# Nanobody swaps along a strand of a DUF3107 protein

A methionine marks this site on a DUF3107 domain-containing protein from Bifidobacteriaceae. It sits in a strand and offers the starting nanobody both a backbone hydrogen bond and a side chain to pack against.

Target sequence: MRVVLGIKNVSDSINFETNQSSEEVRNIINDSKEMLEFTDVNGRTIMISSSSLSYALIGDTPKHAVGFGALN

Starting nanobody: QVQLVESGGGLVQAGGSLRLSCAASGSTSGRQWIGWYRQAPGKQRELVAAIHLGGVAVYGDFVKGRFTISRGNAKNTVYLQMNSLSVEDTAVYYCAAFRGSFLEDSPDYWGQGTQVTVSS

Co-folded model of the target and the binder:
């Protein structure tokens, strides 16, 4: 799943892929902790203070069920 | 030009701590990340930690909470606090500066490196 974090006062954003679910990512953002901690697919830890976060784009894309009846 | 000068390396006992410093000078030209890589003999350089001007920090998978990267207020100085050191942390530690996203880009500038040696 792809996550994009916008940083206050910076035009660039930080992009990473994670094995965490969209619900886990939202919970991290909403817990009102001073520091937010995410883990990418390579095991790297991404830390940002909650006061530095401008926005978050969470790749919450449901898997399309392609229901072609020829194969089940 | 960007110049990166490391200090704080040395010999330390296993379980001990060490603090590395990197002083950056010159024009950064949009390089908003400063970080640390390490290289042990016979191994490739690997990311230890990097910190963004906006306060975002990233740590390599092997760090596991033992190291903390921080940035000084008034100077372009970056610190790496290394705790709970083991023999596996023995390497040359390089300060590095990055353009844009460090996740895809190689650093543009490297320091000369500082040796960290952890004895058992």
């Amino acid at each position: 799943m792809r996550v994009v974090l916008g940083i206050k006062n910076v035009s660039d954003s930080i992009n990473f892929e994670t094995n965490q679910s969209s619900e886990e990512v939202r919970n991290i953002i909403n817990d009102s902790k001073e520091m937010l901690e995410f883990t990418d697919v390579n095991g790297r830890t991404i830390m940002i203070s909650s006061s530095s976060l401008s926005y978050a784009l969470i790749g919450d894309t449901p898997k399309h069920a392609v229901g072609f009846g020829a194969l089940n | 030009q960007v110049q990166l000068v490391e200090s704080g390396g040395g010999l330390v006992q296993a379980g001990g701590s060490l603090r590395l410093s990197c002083a950056a000078s010159g024009s950064t030209s949009g390089r908003q990340w400063i970080g640390w890589y390490r290289q042990a003999p016979g191994k490739q350089r690997e990311l230890v930690a990097a910190i963004h001007l906006g306060g975002v920090a990233v740590y390599g998978d092997f760090v596991k909470g033992r190291f903390t990267i921080s940035r000084g207020n008034a100077k372009n100085t970056v610190y790496l606090q290394m705790n709970s050191l083991s023999v596996e942390d023995t390497a040359v530690y390089y300060c590095a500066a990055f353009r844009g996203s460090f996740l895809e880009d190689s650093p543009d500038y490297w320091g000369q490196g500082t040796q960290v040696t952890v004895s058992s």

All structures and binding outcomes here are computational estimates, with no measurement behind them. Numbering runs sequentially along each chain and follows no antibody scheme.

The binder's CDR2 loop makes most of the contacts. Its Ala57 and Tyr59 form backbone hydrogen bonds with target Met47 and Thr45, while its Val56 and Val58 rest on a patch rich in isoleucine. Each variant is built on the running best, initially this starting design, and compared with it.

## Tryptophan in place of Val58

Tryptophan in place of the binder's Val58 brings a large predicted loss. The valine lies against target Arg44 and Ile46, between the two binder residues that bond to the strand. The variant has no reliable placement, so I can only infer that the double ring is too bulky to let the backbones meet.

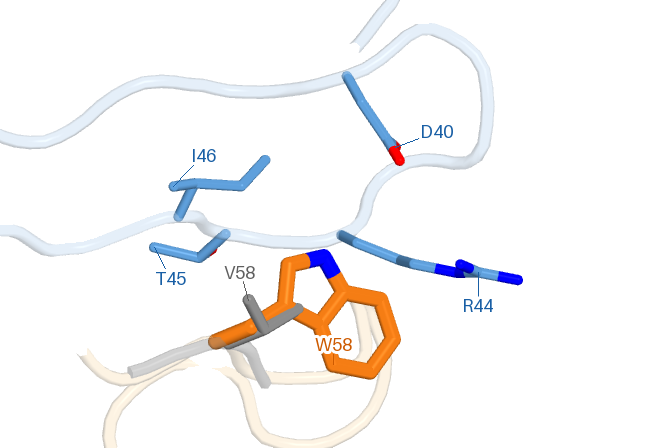
Tryptophan (orange) in place of Val58 (gray), overlaid on the earlier pose, with target Asp40, Arg44, Thr45 and Ile46 in blue. The close-ups each come from a single predicted structure, whose polar contacts are dashed; the text goes by what most predictions agree on, which may be fewer bonds.

## Leucine in place of Trp33, valine in place of Ala57, aspartate in place of Tyr59

With these three swaps, the modelled interface deteriorates sharply. In the running best, Trp33 of CDR1 contacts target Ile14, and binder Tyr59 covers target Met47. Removing both rings plausibly strips away packing and exposes the backbone bonds at binder positions 57 and 59, but no dependable complex emerges and the swaps cannot be judged separately.

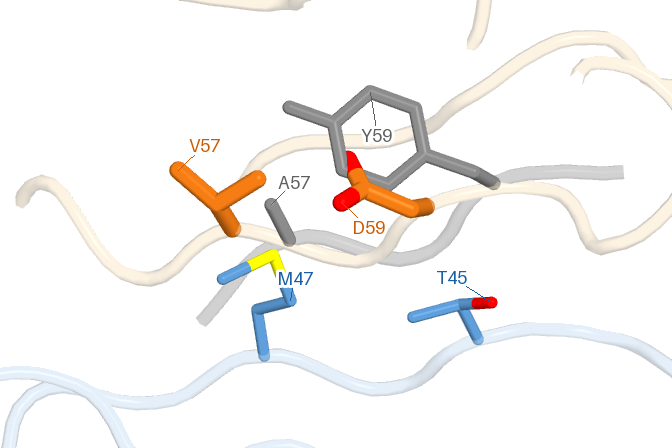
Aspartate in place of Tyr59 and valine in place of Ala57, overlaid on the earlier pose beside target Thr45 and Met47.

## Tyrosine in place of Val56

This variant is expected to be a much weaker binder. Its original valine nestles among target Ile7, Ile14 and Ile48, whereas the tyrosine version finds no convincing fit. A long ring with a polar tip probably suits that close, oily space poorly.

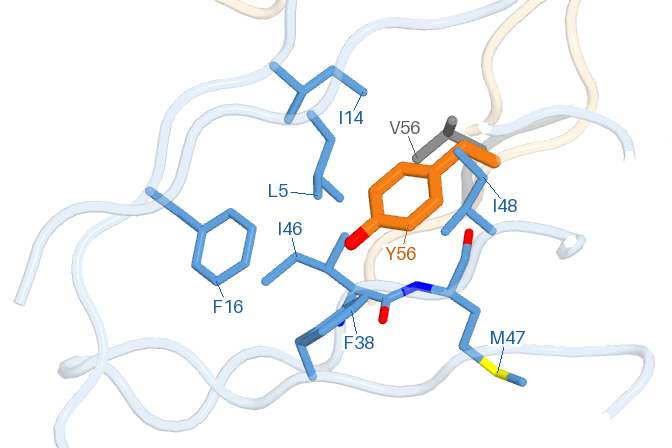
Tyrosine in place of Val56, superposed on the earlier pose near target Ile14, Phe16, Ile46 and Ile48.

## Tyrosine in place of Val58

Tyrosine at binder position 58 also gives a large predicted loss. Valine's contacts with target Arg44 and Ile46 give way to an uncertain arrangement. Two aromatics have now behaved alike here, which suggests limited room beside the strand.

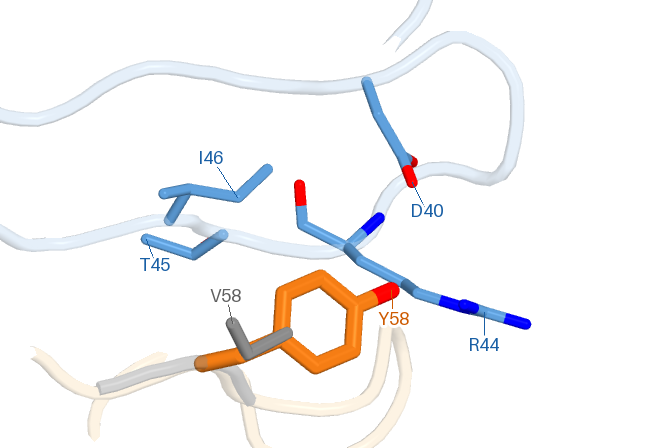
Tyrosine in place of Val58, laid over the earlier pose with target Asp40, Arg44, Thr45 and Ile46.

## Valine in place of Trp33, tyrosine in place of Gly54, threonine in place of Tyr59

The nanobody carrying these swaps is predicted to bind far more weakly. It gives up the rings that meet target Ile14 and Met47, and adds one where binder Gly54 only grazes target Ile7 and Ser52. Either lost packing or new crowding could be responsible, and there is no trustworthy pose to decide between them.

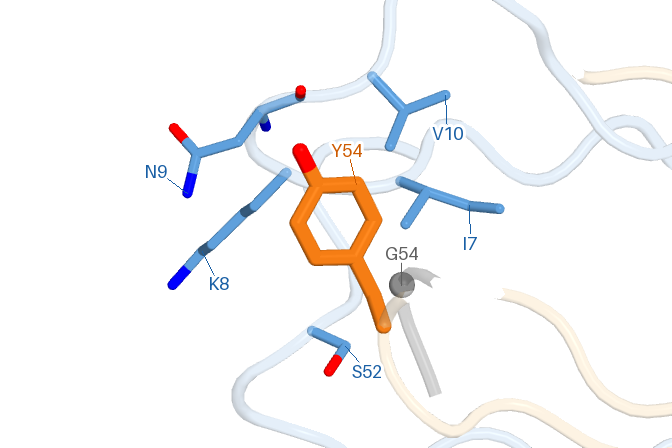
Tyrosine in place of Gly54, set on the earlier pose near target Ile7, Val10 and Ser52.

## Arginine in place of Gln32, leucine in place of Val58, arginine in place of Pro107

Together these swaps produce a predicted loss. Beforehand, binder Gln32 brushes target Val10 and Asp12, binder Val58 rests on target Arg44 and Ile46, and Pro107 in CDR3 has no consistent partner. The variant's placement is uncertain, and the contacts do not reveal which swap is costly.

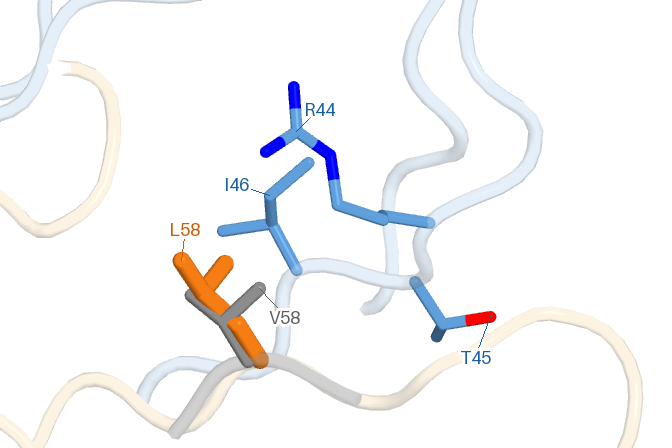
Leucine in place of Val58, with target Arg44, Thr45 and Ile46.

## Threonine in place of Val56

The modelled interface deteriorates greatly with threonine at binder position 56. Threonine has nearly valine's shape, with a hydroxyl replacing one methyl, yet the complex no longer settles into a credible arrangement. The likely cost is burying that hydroxyl among target Ile7, Ile14 and Ile48, whose side chains cannot hydrogen-bond to it. Polarity seems to matter here as well as size.

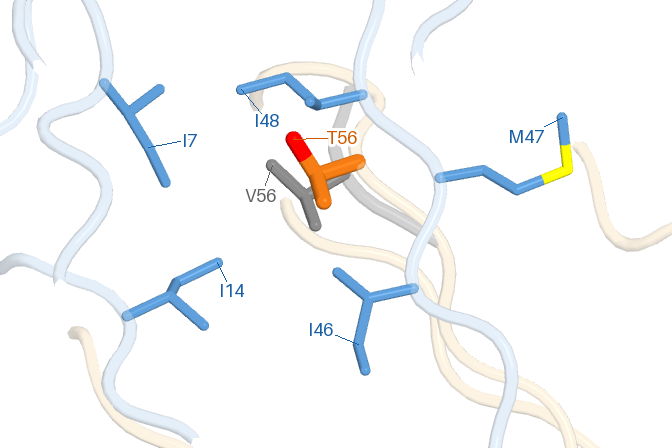
Threonine in place of Val56, overlaid on the earlier pose among target Ile7, Ile14 and Ile48.

## Phenylalanine in place of His52 and Val56, alanine in place of Phe102

A much weaker binder is expected from this combination. Binder His52 normally meets target Ile7 and Val10, close to binder Val56, while Phe102 in CDR3 just reaches target Arg44. No reliable new contacts can be read. A ring at 56 is suspect given the tyrosine result, though this variant does not isolate it.

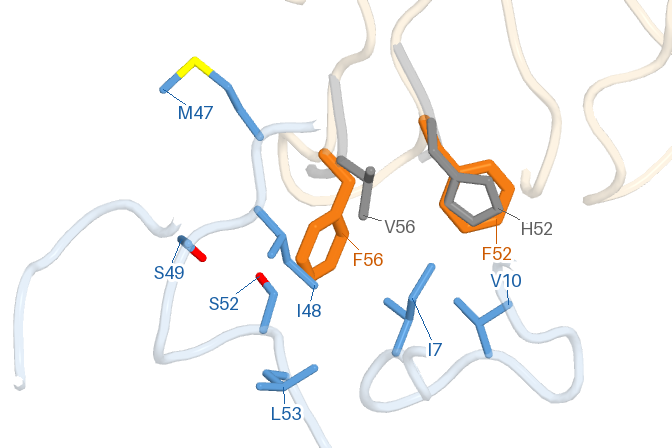
Phenylalanine in place of both Val56 and His52, superposed on the earlier pose near target Ile7, Val10, Met47 and Ile48.

## Arginine in place of Gln32

On its own, this CDR1 swap yields a predicted gain and joins the running best. The glutamine lightly touches target Val10 and Asp12, and the arginine holds no persistent contact in this model, so the contacts do not explain the gain. Attraction between its positive charge and target Asp12 is one possibility.

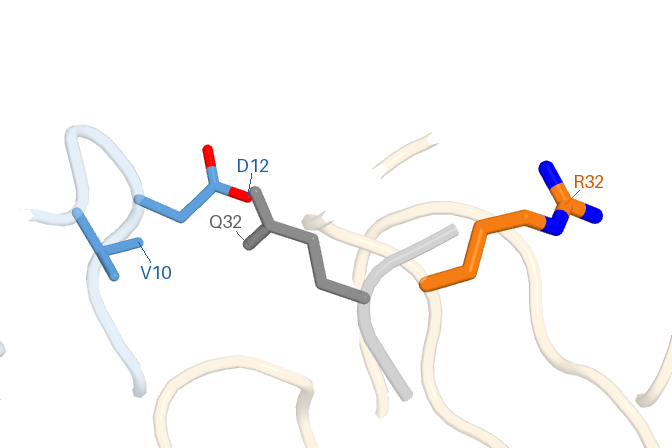
Arginine in place of Gln32, with target Val10 and Asp12.

## Leucine in place of Gly55, tryptophan in place of Tyr59, glycine in place of Asp105

Against the new running best, this variant shows a large predicted loss. Before the swaps, binder Gly55 skims target Met47, binder Tyr59 lies on that methionine and bonds to target Thr45, and binder Asp105 has no stable contact. Two larger side chains might crowd the methionine, or the loop might need glycine's flexibility, but the pose is too uncertain to tell.

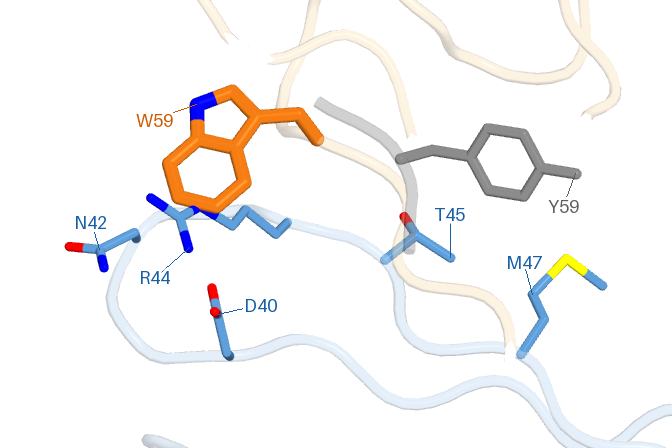
Tryptophan in place of Tyr59, laid over the earlier pose near target Asn42, Arg44, Thr45 and Met47.

## Leucine in place of Ala57

With leucine at 57, the nanobody is predicted to bind more tightly, and the swap is carried forward alongside Arg32. Both alanine and leucine make the backbone hydrogen bond to target Met47, so no new contact accounts for the gain. Leucine may favor the extended backbone shape or add some nonpolar cover beside the methionine.

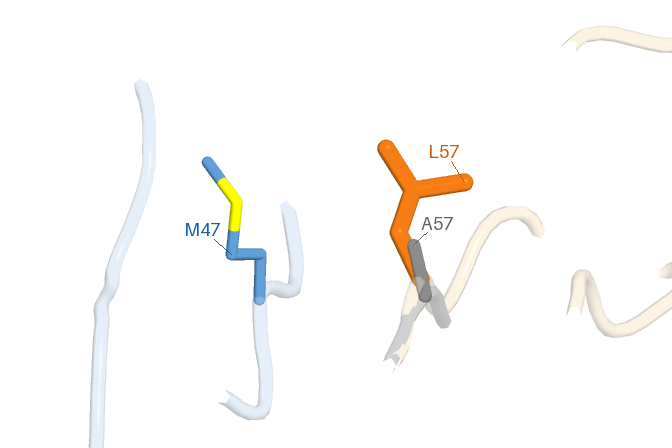
Leucine in place of Ala57, beside target Met47.

## Alanine in place of Gly54

Predicted binding is essentially unchanged by this swap, so the running best keeps glycine. The added methyl turns a glancing contact with target Ile7 into real packing, but binder His52 loses its own contact with that isoleucine. One contact appears to be traded for another.

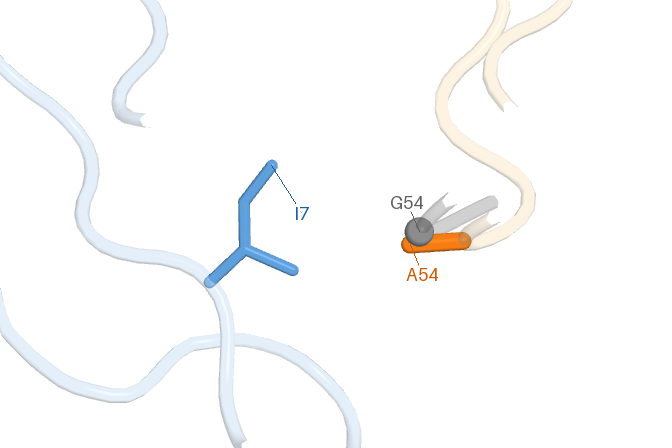
Alanine in place of Gly54, beside target Ile7.

## Tryptophan in place of Val56

Tryptophan at binder position 56 is predicted to weaken binding greatly. Valine's seat among target Ile7, Ile14 and Ile48 presumably cannot hold an indole ring, and the variant has no well-defined docking arrangement.

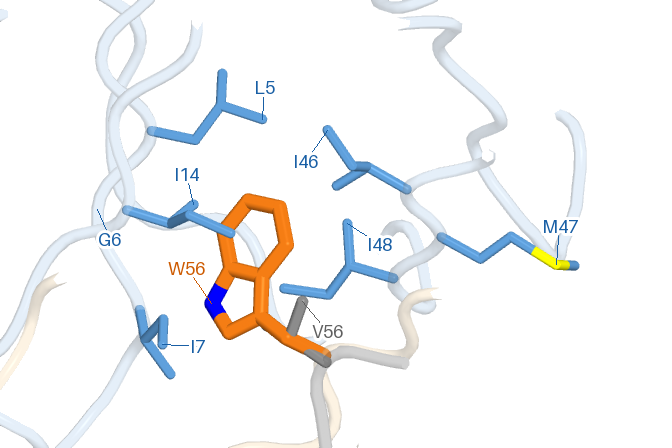
Tryptophan in place of Val56, with target Ile7, Ile14, Ile46 and Ile48.

## Histidine in place of Arg32, leucine in place of Gly54, serine in place of Phe102

The modelled interface deteriorates with these swaps, and none is kept. In the current running best, binder Arg32 forms a salt bridge with target Asp12, and binder Phe102 lies against target Ile14, Phe16 and Ile46. Both are more engaged than in earlier models.

Histidine still touches target Asp12 but makes a hydrogen bond instead of the salt bridge, and serine merely brushes target Asn15. Binder Leu54 gains packing on target Ile7 and Val10, as does binder Leu57 on target Met47. My inference is that these additions cannot repay the combined loss of a charge pair and aromatic packing.

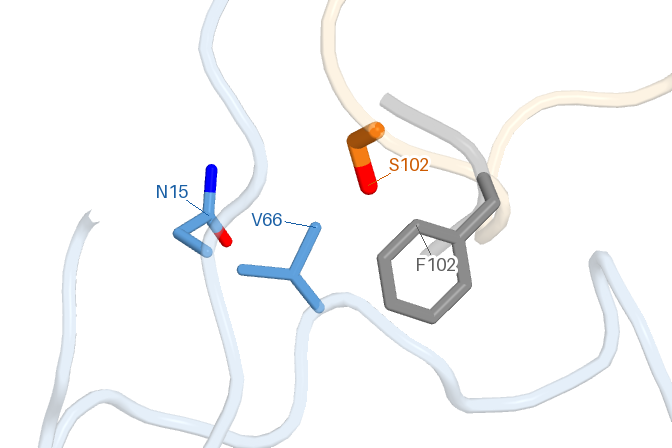
Serine in place of Phe102, with the old binder overlaid on the new pose near target Asn15 and Val66.

## Tyrosine in place of Val56, alongside Arg32 and Leu57

On this background, tyrosine is again expected to make a far weaker binder. Valine's packing against the three target isoleucines is replaced by no dependable pose. The gains elsewhere apparently do not relax the demands on this position.

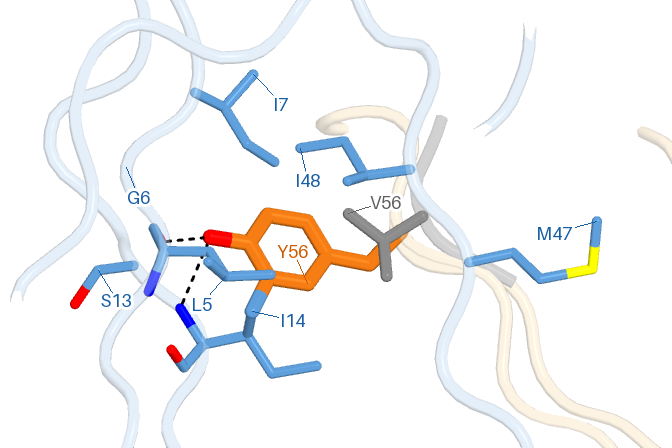
Tyrosine in place of Val56, with target Ile7, Ile14, Met47 and Ile48.

## Valine in place of Leu53, leucine in place of Val58, methionine in place of Ala96

The modelled interface improves, and all three swaps enter the running best. Binder Val58 by now packs only against target Arg44, whereas leucine reaches target Ile46 as well. Binder Val53 picks up a faint contact with target Asp12, and binder His52 gains packing on target Ile14. Neither residue at binder position 96 engages the target steadily.

Leucine plausibly adds reach without the rigid bulk of the aromatics tried at 58. Still, the credit belongs to the trio, especially as the same leucine appears in an earlier combination with a predicted loss.

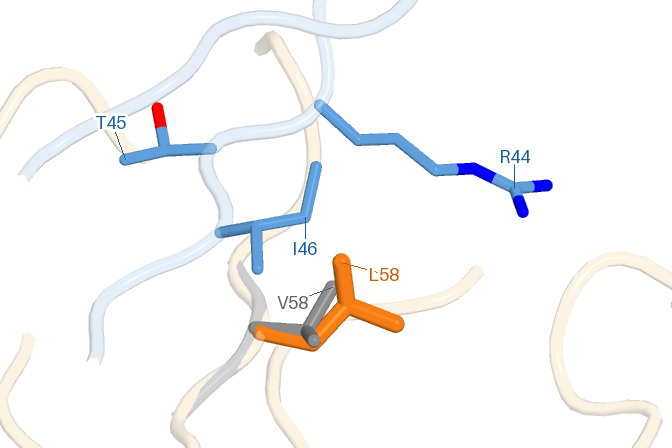
Leucine in place of Val58, alongside target Arg44, Thr45 and Ile46.

## Glycine in place of Asp105

This CDR3 swap leaves the modelled interface about level, and the aspartate stays. Neither residue holds a contact with the target. That suggests the earlier large loss involving Gly105 owes more to the accompanying swaps at binder positions 55 and 59.

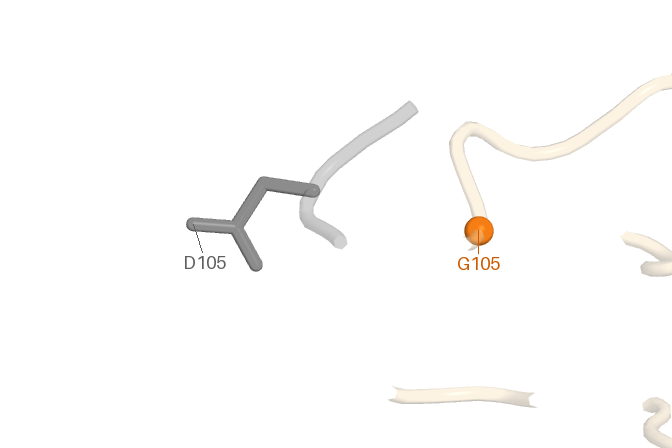
Glycine in place of Asp105, with the old binder overlaid on the new pose and no target residue near enough to draw.

## The resulting design and what the target favors

The overall best carries Arg32, Val53, Leu57, Leu58 and Met96. It is expected to be a much stronger binder than the start, although confidence in its modelled interface is only moderate.

Final nanobody: QVQLVESGGGLVQAGGSLRLSCAASGSTSGRRWIGWYRQAPGKQRELVAAIHVGGVLLYGDFVKGRFTISRGNAKNTVYLQMNSLSVEDTAVYYCMAFRGSFLEDSPDYWGQGTQVTVSS

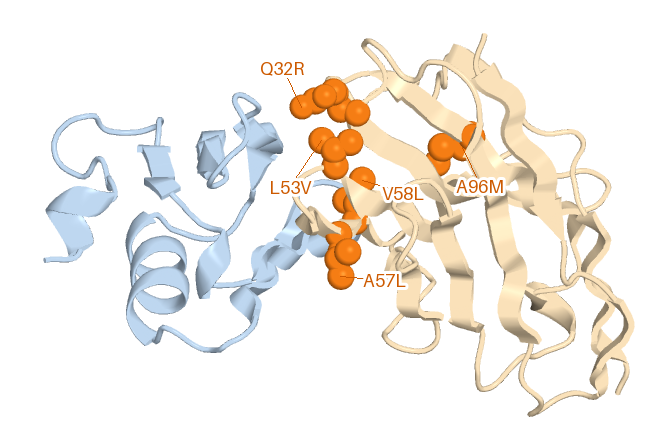
The whole final complex, with the target pale blue, the binder pale orange and side chains that differ from the start as orange spheres.

The predictions favor a CDR2 that lies along the target strand, with binder positions 57 and 59 making backbone hydrogen bonds to target Met47 and Thr45. Leucine is preferred over alanine at 57. Tyrosine at 59 covers the methionine, though its replacements are tested only in combinations. Binder position 56 calls for a compact, nonpolar side chain among the target isoleucines, and valine outperforms every alternative tried. Position 58 accommodates valine or leucine against target Arg44 and Ile46.

Around this core, the models favor binder Arg32 near target Asp12, which also hydrogen-bonds to binder His52. They retain binder Trp33 on target Ile14 and binder Leu103 on target Phe16, with the framework's Leu47 and Asp61 meeting target Arg44 and Gly43. The predictions argue most clearly against aromatic rings at binder positions 56 and 58 and a hydroxyl at 56, and more tentatively against removing the rings at 33, 59 and 102.